# Minibinder variants against a thioredoxin-family target

The target was the thiol-disulfide isomerase-like thioredoxin from Pseudomonadota.

Target sequence: MRRRDVLAGVLALAASPASARPPIPNHGTPRDLLSPPFVDGDGRNLTLADFEGRVVLLNIWATWCPPCREEMPTLDALQARLGGSDFHVLPLSIDRAGLEPVRRFYRETGIRNLDLYIAEDTRAMLALAVVGLPTTILIDRIGRERGRLAGPAEWNSPEAVAQISALIDERKQ

Starting binder sequence: GYGDIARENERLLRELRREDLTFEEHEEIFRRFMRAARRYQRRVHEAGGPSREARRLLRKMVKFFDEFIEKYEELLRRQ

Structure prediction before any mutation:
Amino acid sequence: MRRRDVLAGVLALAASPASARPPIPNHGTPRDLLSPPFVDGDGRNLTLADFEGRVVLLNIWATWCPPCREEMPTLDALQARLGGSDFHVLPLSIDRAGLEPVRRFYRETGIRNLDLYIAEDTRAMLALAVVGLPTTILIDRIGRERGRLAGPAEWNSPEAVAQISALIDERKQ
Amino acid sequence: GYGDIARENERLLRELRREDLTFEEHEEIFRRFMRAARRYQRRVHEAGGPSREARRLLRKMVKFFDEFIEKYEELLRRQ
């Protein structure tokens, strides 16, 4: 009498889950990006051209924007992890009241790694084709747009870090 | 096209202009605008870039933003 003594000794097919989805949809073909003029915390006039050579995560936000405020600590953590000669988080405020609300927000929330940047709201929105906040644009080392996300994300997540690191590691065309 | 997004933008503008708006209603208008903005971005992405129609709508949505911020500042003054 042979009952169910057959051991299922064959390892079950262990399908690994698919890789987690990157947060920023890829354009497929890099797109040219028009820079607005903007100003840093020291009053220096800048454009995106001043960041060529680094991958840039451009984040368009305002202190009065609740989902923007919620994600800012994750951008700060990302800057701490990856920021340097190869990568920069660029939190571009459009606050009409200037940088003082941004400085207050950084103090109140303990943001330590992000710099200050501000642009005129209408000009920045039109130049960047931004219609909602937050909007985050991934920019390659030669200043081309690789993708954008409207709405917040967890920017220090493994998925975000992997997407950004892959672009940092791109060496050719 | 973009007709549905344009109509929602016009509806949101009318709602934004009400004198008795609360912070909660203003925030709800923002959430609806953000859903419209995500639809706009998706369609521009699928089309391979913004058409002339899409760029006209962009200008209207930026104009909405101008009024939205003015209303927010007005609400802050009433606190």

All structures and outcomes described here were computed predictions, not experimental measurements.

## 1. Binder mutations Q41→M, V62→L and F65→H

With Q41→M in helix 2 and V62→L and F65→H in helix 3, predicted binding held about steady, and the starting design remained the current lead. Binder M41 kept the contact with target A150, while binder L62 retained target M125 but lost T122 and L126. Binder F65 had packed against target W64, M125 and V131–L133. Histidine kept target W64 and hydrogen-bonded to the target V131 backbone, which may have offset the reduced packing.

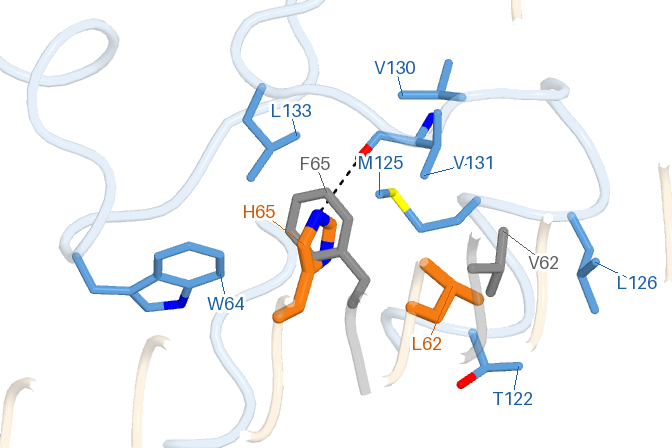
F65→H and V62→L, with old side chains in gray, new ones in orange, and target residues including W64, M125 and V131 in blue. These views use one predicted model apiece and draw its polar contacts as dashes; only those that persist from model to model count as bonds in the text.

## 2. Binder mutation F33→Y

For the F33→Y candidate, predicted binding improved greatly. In helix 2, phenylalanine had only grazed target V131, whereas tyrosine packed against it and hydrogen-bonded to its backbone. The added hydroxyl probably explained the gain, since even a hydrophobic target residue offers polar main-chain partners.

Elsewhere, binder D66 moved to a hydrogen bond with target T122, binder E73 took over its salt bridge to target R96, and binder L58 and F65 lost contact with target V131. This candidate became the current lead.

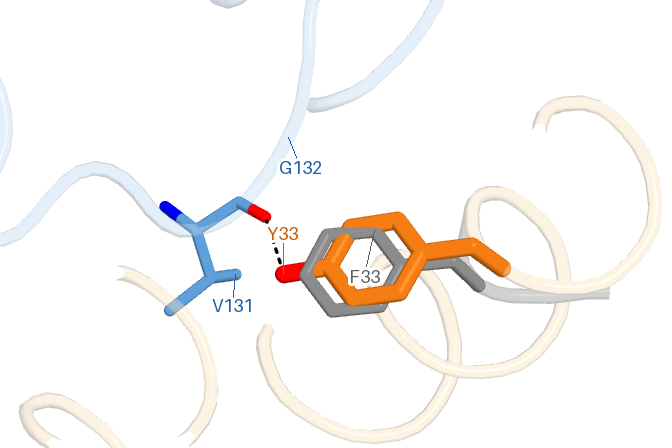
F33→Y beside target V131 and G132.

## 3. Binder mutations H45→F, S51→D and I69→L

The predicted effect of H45→F, S51→D and I69→L was strongly unfavorable for binding, and none was kept. In helix 2, phenylalanine extended the histidine's contact with target P25 to N26 and H27. Binder loop position 51 had no stable target partner before or after, and L69 in helix 3 met target W64 and R96 as isoleucine had. These contacts did not explain the decline.

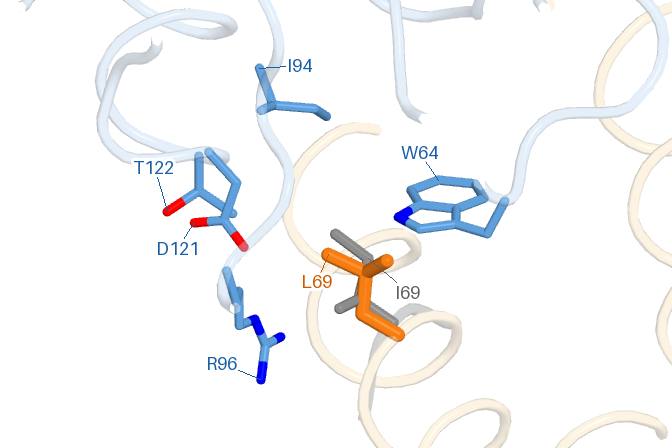
I69→L with target W64, I94, R96, D121 and T122.

## 4. Binder mutation F30→L

The F30→L candidate was compared with the current lead, and its predicted binding was far worse. The helix 2 phenylalanine had rested on target C65, P67 and L133, but leucine reached only target W64. Although both side chains are hydrophobic, the larger, flat ring probably covered this patch in a way leucine could not. Binder F30 was retained.

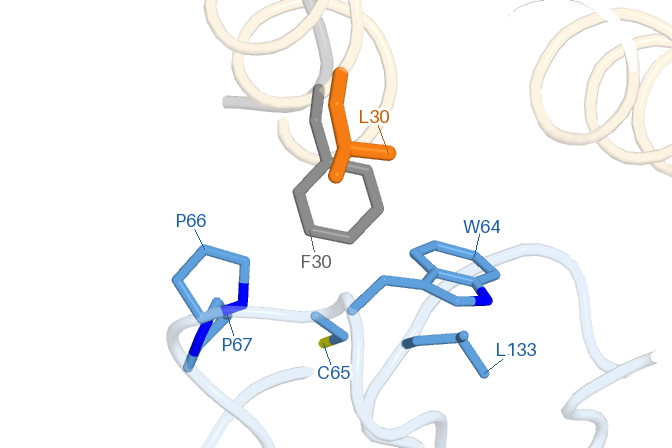
F30→L near target W64, C65, P67 and L133.

## 5. Binder mutations L58→I, M61→I and I69→V

With L58→I, M61→I and I69→V, all in helix 3, modelled binding weakened sharply. Binder I58 touched target L126 in addition to A129, binder I61 stayed on target V131, and the shorter binder V69 kept target W64 but lost R96. That loss may have mattered, as may the new β-branched residues at 58 and 61, which generally suit helices less well. The effects could not be separated, and the current lead stood.

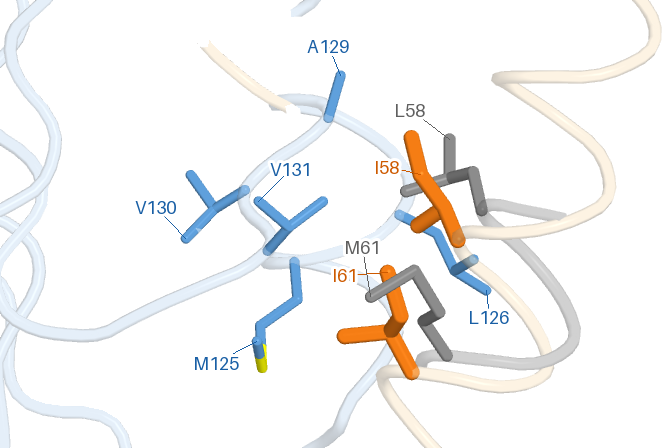
L58→I and M61→I with target L126, A129 and V131.

## 6. Binder mutation A37→L

For the A37→L candidate, binding was predicted to deteriorate severely. The helix 2 alanine had sat directly against target V131, and with leucine the binder could no longer be placed reliably on the target. This suggested a tight space with room for a methyl group and little more. Alanine was kept.

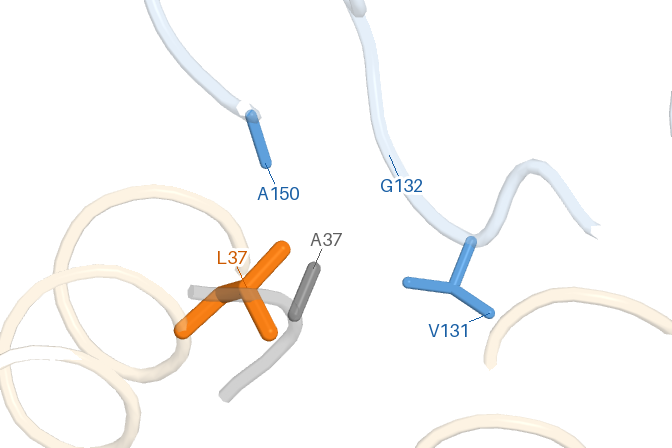
A37→L beside target V131, G132 and A150.

## 7. Binder mutations F30→I, R59→K and E70→H

The computed effect of F30→I, R59→K and E70→H on binding was highly unfavorable, and the set was dropped. Binder I30 held no stable contact where the ring had met target C65, P67 and L133. In helix 3, positions 59 and 70 still only brushed target L126 and R96, respectively. Binder D66 lost its hydrogen bond to target T122 and replaced binder E73 in the salt bridge to target R96. Removal of the ring was a plausible cause, consistent with candidate 4, but was not isolated here.

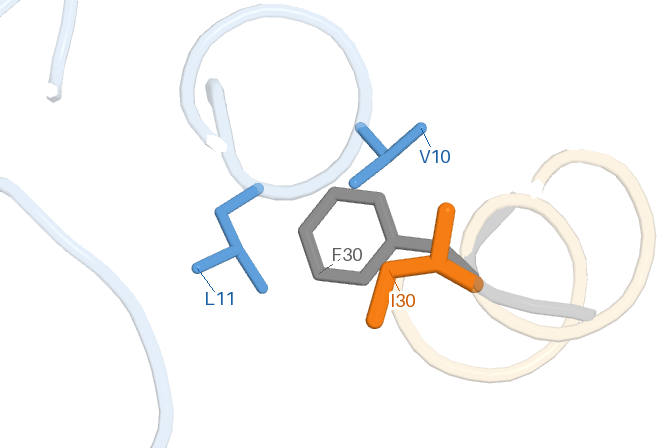
F30→I, with the old binder superimposed on the new pose and target V10 and L11 drawn.

## 8. Binder mutations M34→Q and D66→S

Set against the current lead, the M34→Q and D66→S candidate was predicted to bind better. In helix 2, methionine had packed against target G132 and L133, while glutamine hydrogen-bonded to the target L133 backbone. In helix 3, serine gave up the aspartate's bond to target T122 and bonded to target R96 through both backbone and side chain.

Binder Q41 also gained a hydrogen bond to the target A129 backbone. Together, the new bonds may have outweighed the loss of binder E73's salt bridge and of some packing by binder F30 and F65. Neither mutation was tested alone, and both were carried forward.

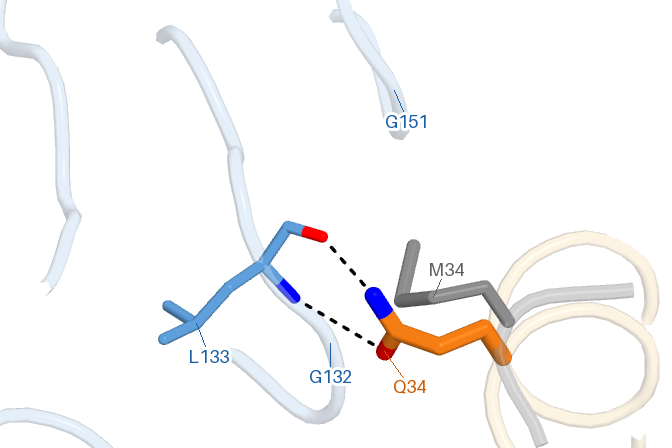
M34→Q with target G132, L133 and G151.

## 9. Binder mutations Y33→F, S66→G and E73→S

With Y33→F, S66→G and E73→S, expected binding fell steeply, leaving the current lead in place. Binder F33 still lay against target V131 but lacked the hydroxyl to bond with its backbone. Binder G66 lost the hydrogen bonds to target R96, and binder S73 lost an already marginal contact with that arginine. The decline agreed with the value of tyrosine in candidate 2, though glycine might also have loosened helix 3.

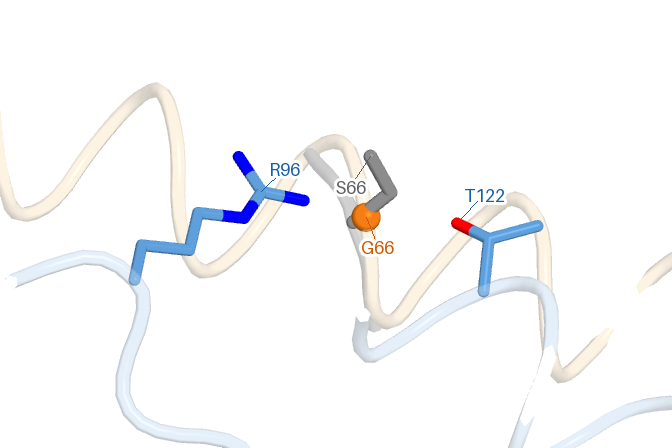
S66→G near target R96 and T122.

## 10. Binder mutations Q34→M, L58→M and I69→L

For the Q34→M, L58→M and I69→L candidate, modelled binding deteriorated greatly. Binder M58 spread from target A129 onto L126 and V131, but binder M34 traded the backbone bond to target L133 for packing alone. Binder L69 lost target D121, and the backbone of binder S66 no longer bonded to target R96. The added hydrophobic contact apparently did not compensate for these losses, and no mutation was retained.

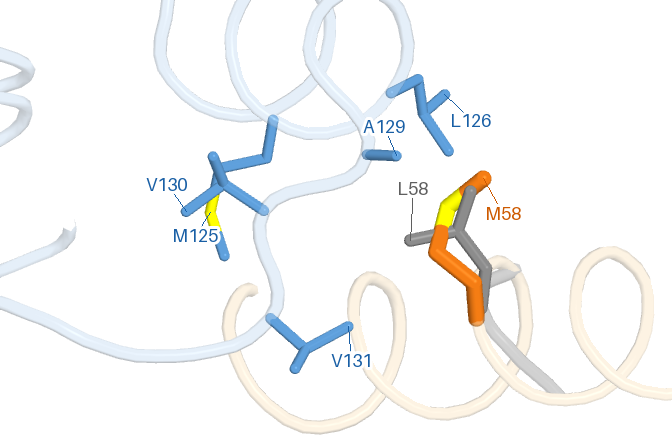
L58→M with target L126, A129 and V131.

## 11. Binder mutations V62→W and F65→I

The predicted effect of V62→W and F65→I was very unfavorable for binding, and both were discarded. Binder V62 had fitted against target T122, M125 and L126, and binder F65 against target W64, I94, M125 and L133. The new complex was too uncertain for contacts to be assigned. Tryptophan may have overfilled a site that accepted leucine in candidate 1, although β-branching at position 65 could also have contributed.

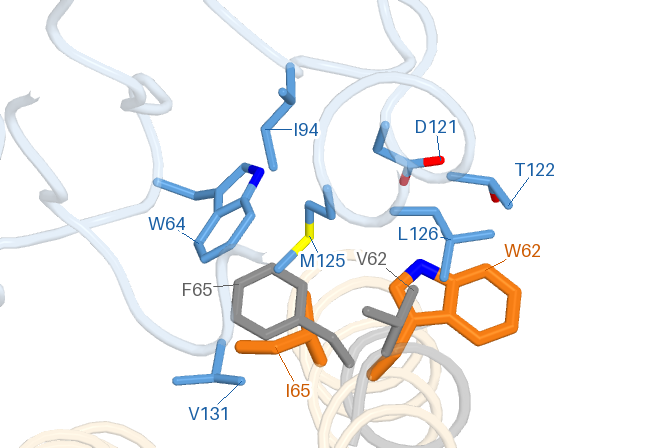
V62→W and F65→I among target W64, I94, T122, M125 and L126.

## 12. Binder mutations Q41→M, H45→R and I69→L

Compared with the current lead, the Q41→M, H45→R and I69→L candidate was predicted to bind far worse and was not adopted. Binder M41 gained packing with target R148 but lost the hydrogen bond to the target A129 backbone. Binder R45 stayed on target P25, and binder L69 kept target W64, R96 and D121. The missing bond was only one possible cause: I69→L had also appeared in candidates 3 and 10, so side-chain shape there may have mattered.

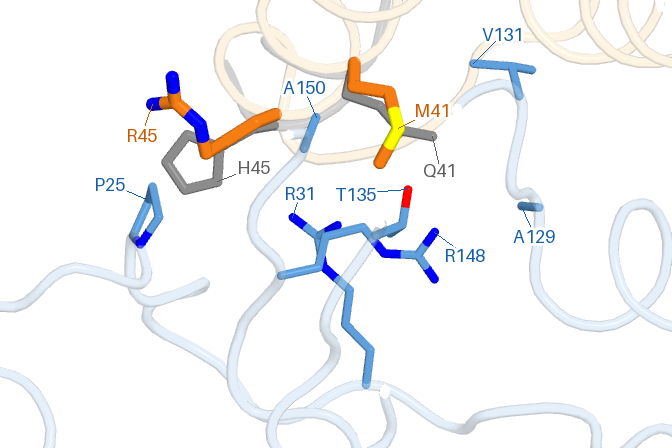
Q41→M and H45→R with target P25, A129, R148 and A150.

## 13. Binder mutations Q34→T, R38→E and S66→M

With Q34→T, R38→E and S66→M, computed binding weakened greatly, and the current lead was unchanged. Binder T34 had no stable contact, probably being too short to reach the target L133 backbone. Binder M66 packed against target D121 and T122 instead of bonding to R96, while E38 in helix 2 kept target A150 despite the charge reversal. Binder F30 and F68 also lost target W64, and binder Q41 lost its bond to target A129, suggesting a broad disturbance.

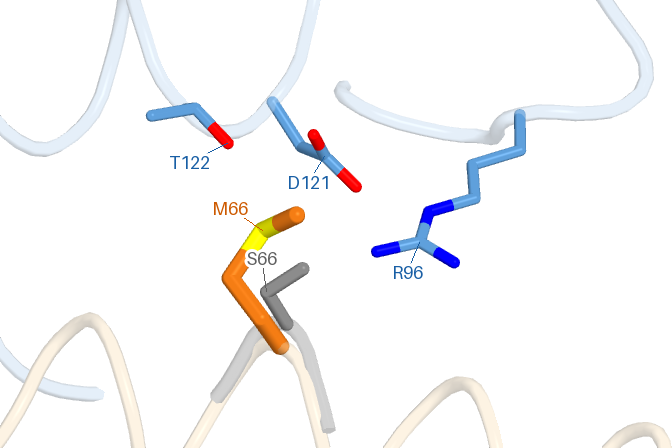
S66→M beside target R96, D121 and T122.

## 14. Binder mutations V44→I, F65→K and E73→Q

For the V44→I, F65→K and E73→Q candidate, binding was expected to deteriorate sharply, and no dependable bound arrangement emerged. Binder V44, in helix 2, and E73 had only skimmed target R31 and R96, respectively. Binder F65 had occupied the hydrophobic patch around target W64, I94 and M125, where burying a charged lysine would probably be costly. That explanation was not tested separately, and the set was dropped.

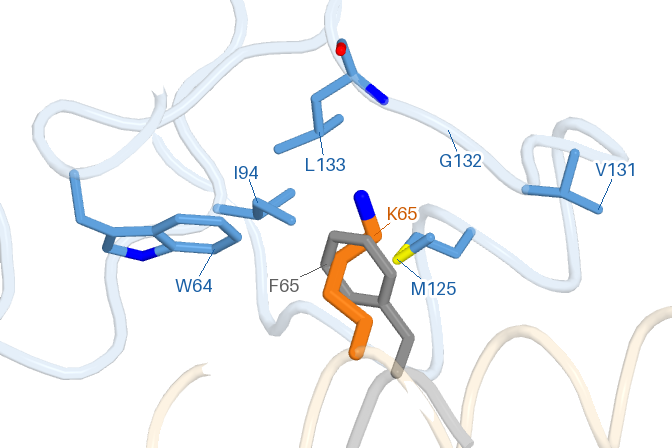
F65→K with target W64, I94, M125 and L133.

## 15. Binder mutations Y33→S, Q41→M and I69→K

The modelled effect of Y33→S, Q41→M and I69→K was strongly unfavorable for binding, and the binder's placement became uncertain. Serine was probably too short to reproduce tyrosine's bond to target V131, and methionine lacked the amide that had engaged target A129. Lysine might also have been repelled by target R96, against which isoleucine had packed. None was carried forward.

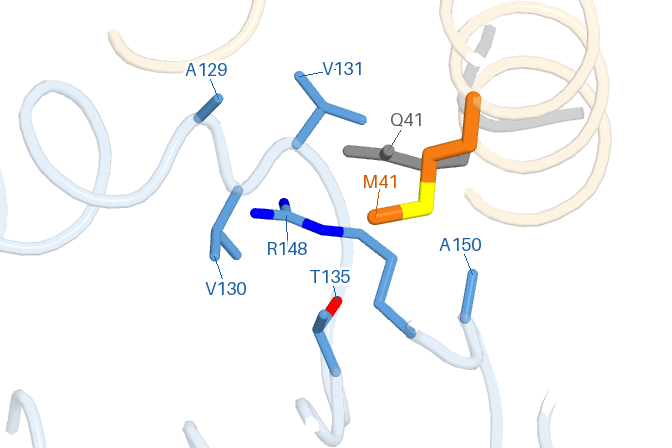
Q41→M near target A129, V131, R148 and A150.

## 16. Binder mutations P50→L, F65→M and Y72→R

The P50→L, F65→M and Y72→R candidate was weighed against the current lead, and its predicted binding was better. In the binder loop, L50 made slight contact with target A129, where proline had no stable partner. Binder M65 kept target M125 and exchanged target W64, I94 and L133 for T122. In helix 3, R72 lay against target W64 as tyrosine had, possibly allowing a cation–π interaction.

Binder E73 regained its salt bridge to target R96, binder L58 reached target L126, and binder Q41 shifted from target A129 and V131 to R148. The hydrogen bonds from binder Q41 and the S66 backbone were lost, so neither appeared essential. No single mutation could be credited, and all three were kept.

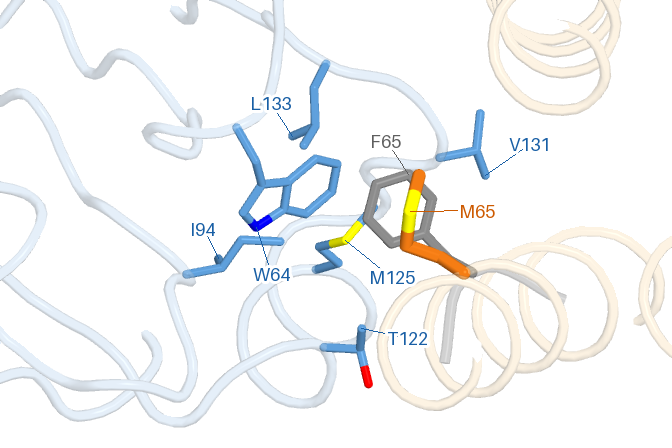
F65→M among target W64, I94, T122, M125 and L133.

## Final design and target preferences

Candidate 16 was the best overall and was predicted to bind far better than the starting design, with a confidently modelled interface. It carried F33→Y, M34→Q, P50→L, F65→M, D66→S and Y72→R.

Final binder sequence: GYGDIARENERLLRELRREDLTFEEHEEIFRRYQRAARRYQRRVHEAGGLSREARRLLRKMVKFMSEFIEKREELLRRQ

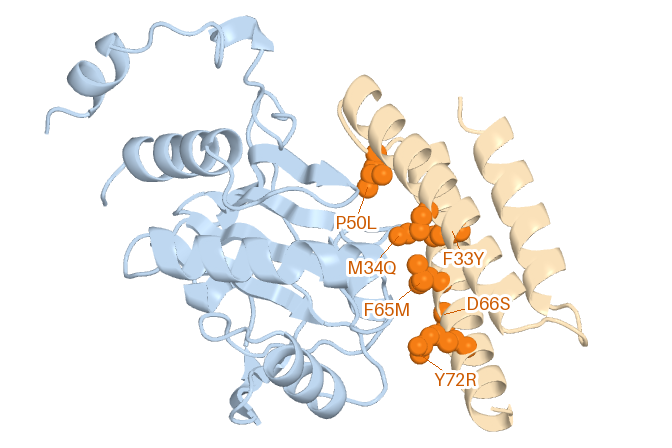
The whole final complex, with the target in pale blue, the binder in pale orange and side chains that differ from the start as orange spheres.

On binder helix 2, the predictions favored side chains able to hydrogen-bond to the target backbone: Y33 to target V131 and, on less direct evidence, Q34 to target L133. They also favored an aromatic ring at binder position 30 and a small residue at 37, which surrounded target V131 together with binder Y40 and M61.

On helix 3, they favored moderately sized hydrophobic residues at 58, 62 and 65, facing target T122, M125, L126 and A129, and position 65 did not need to be aromatic. Binder F68, I69 and R72 covered target W64, while binder E70 and E73 paired with target R96. Small, polar serine was preferred at binder position 66 in combination with Q34.

The predictions most clearly disfavored leucine at binder positions 30 and 37. Evidence from combined mutations also argued against removing the hydrogen-bonding groups at 33 and 34, placing tryptophan at 62 or lysine at 65, and replacing I69, even with a similar side chain.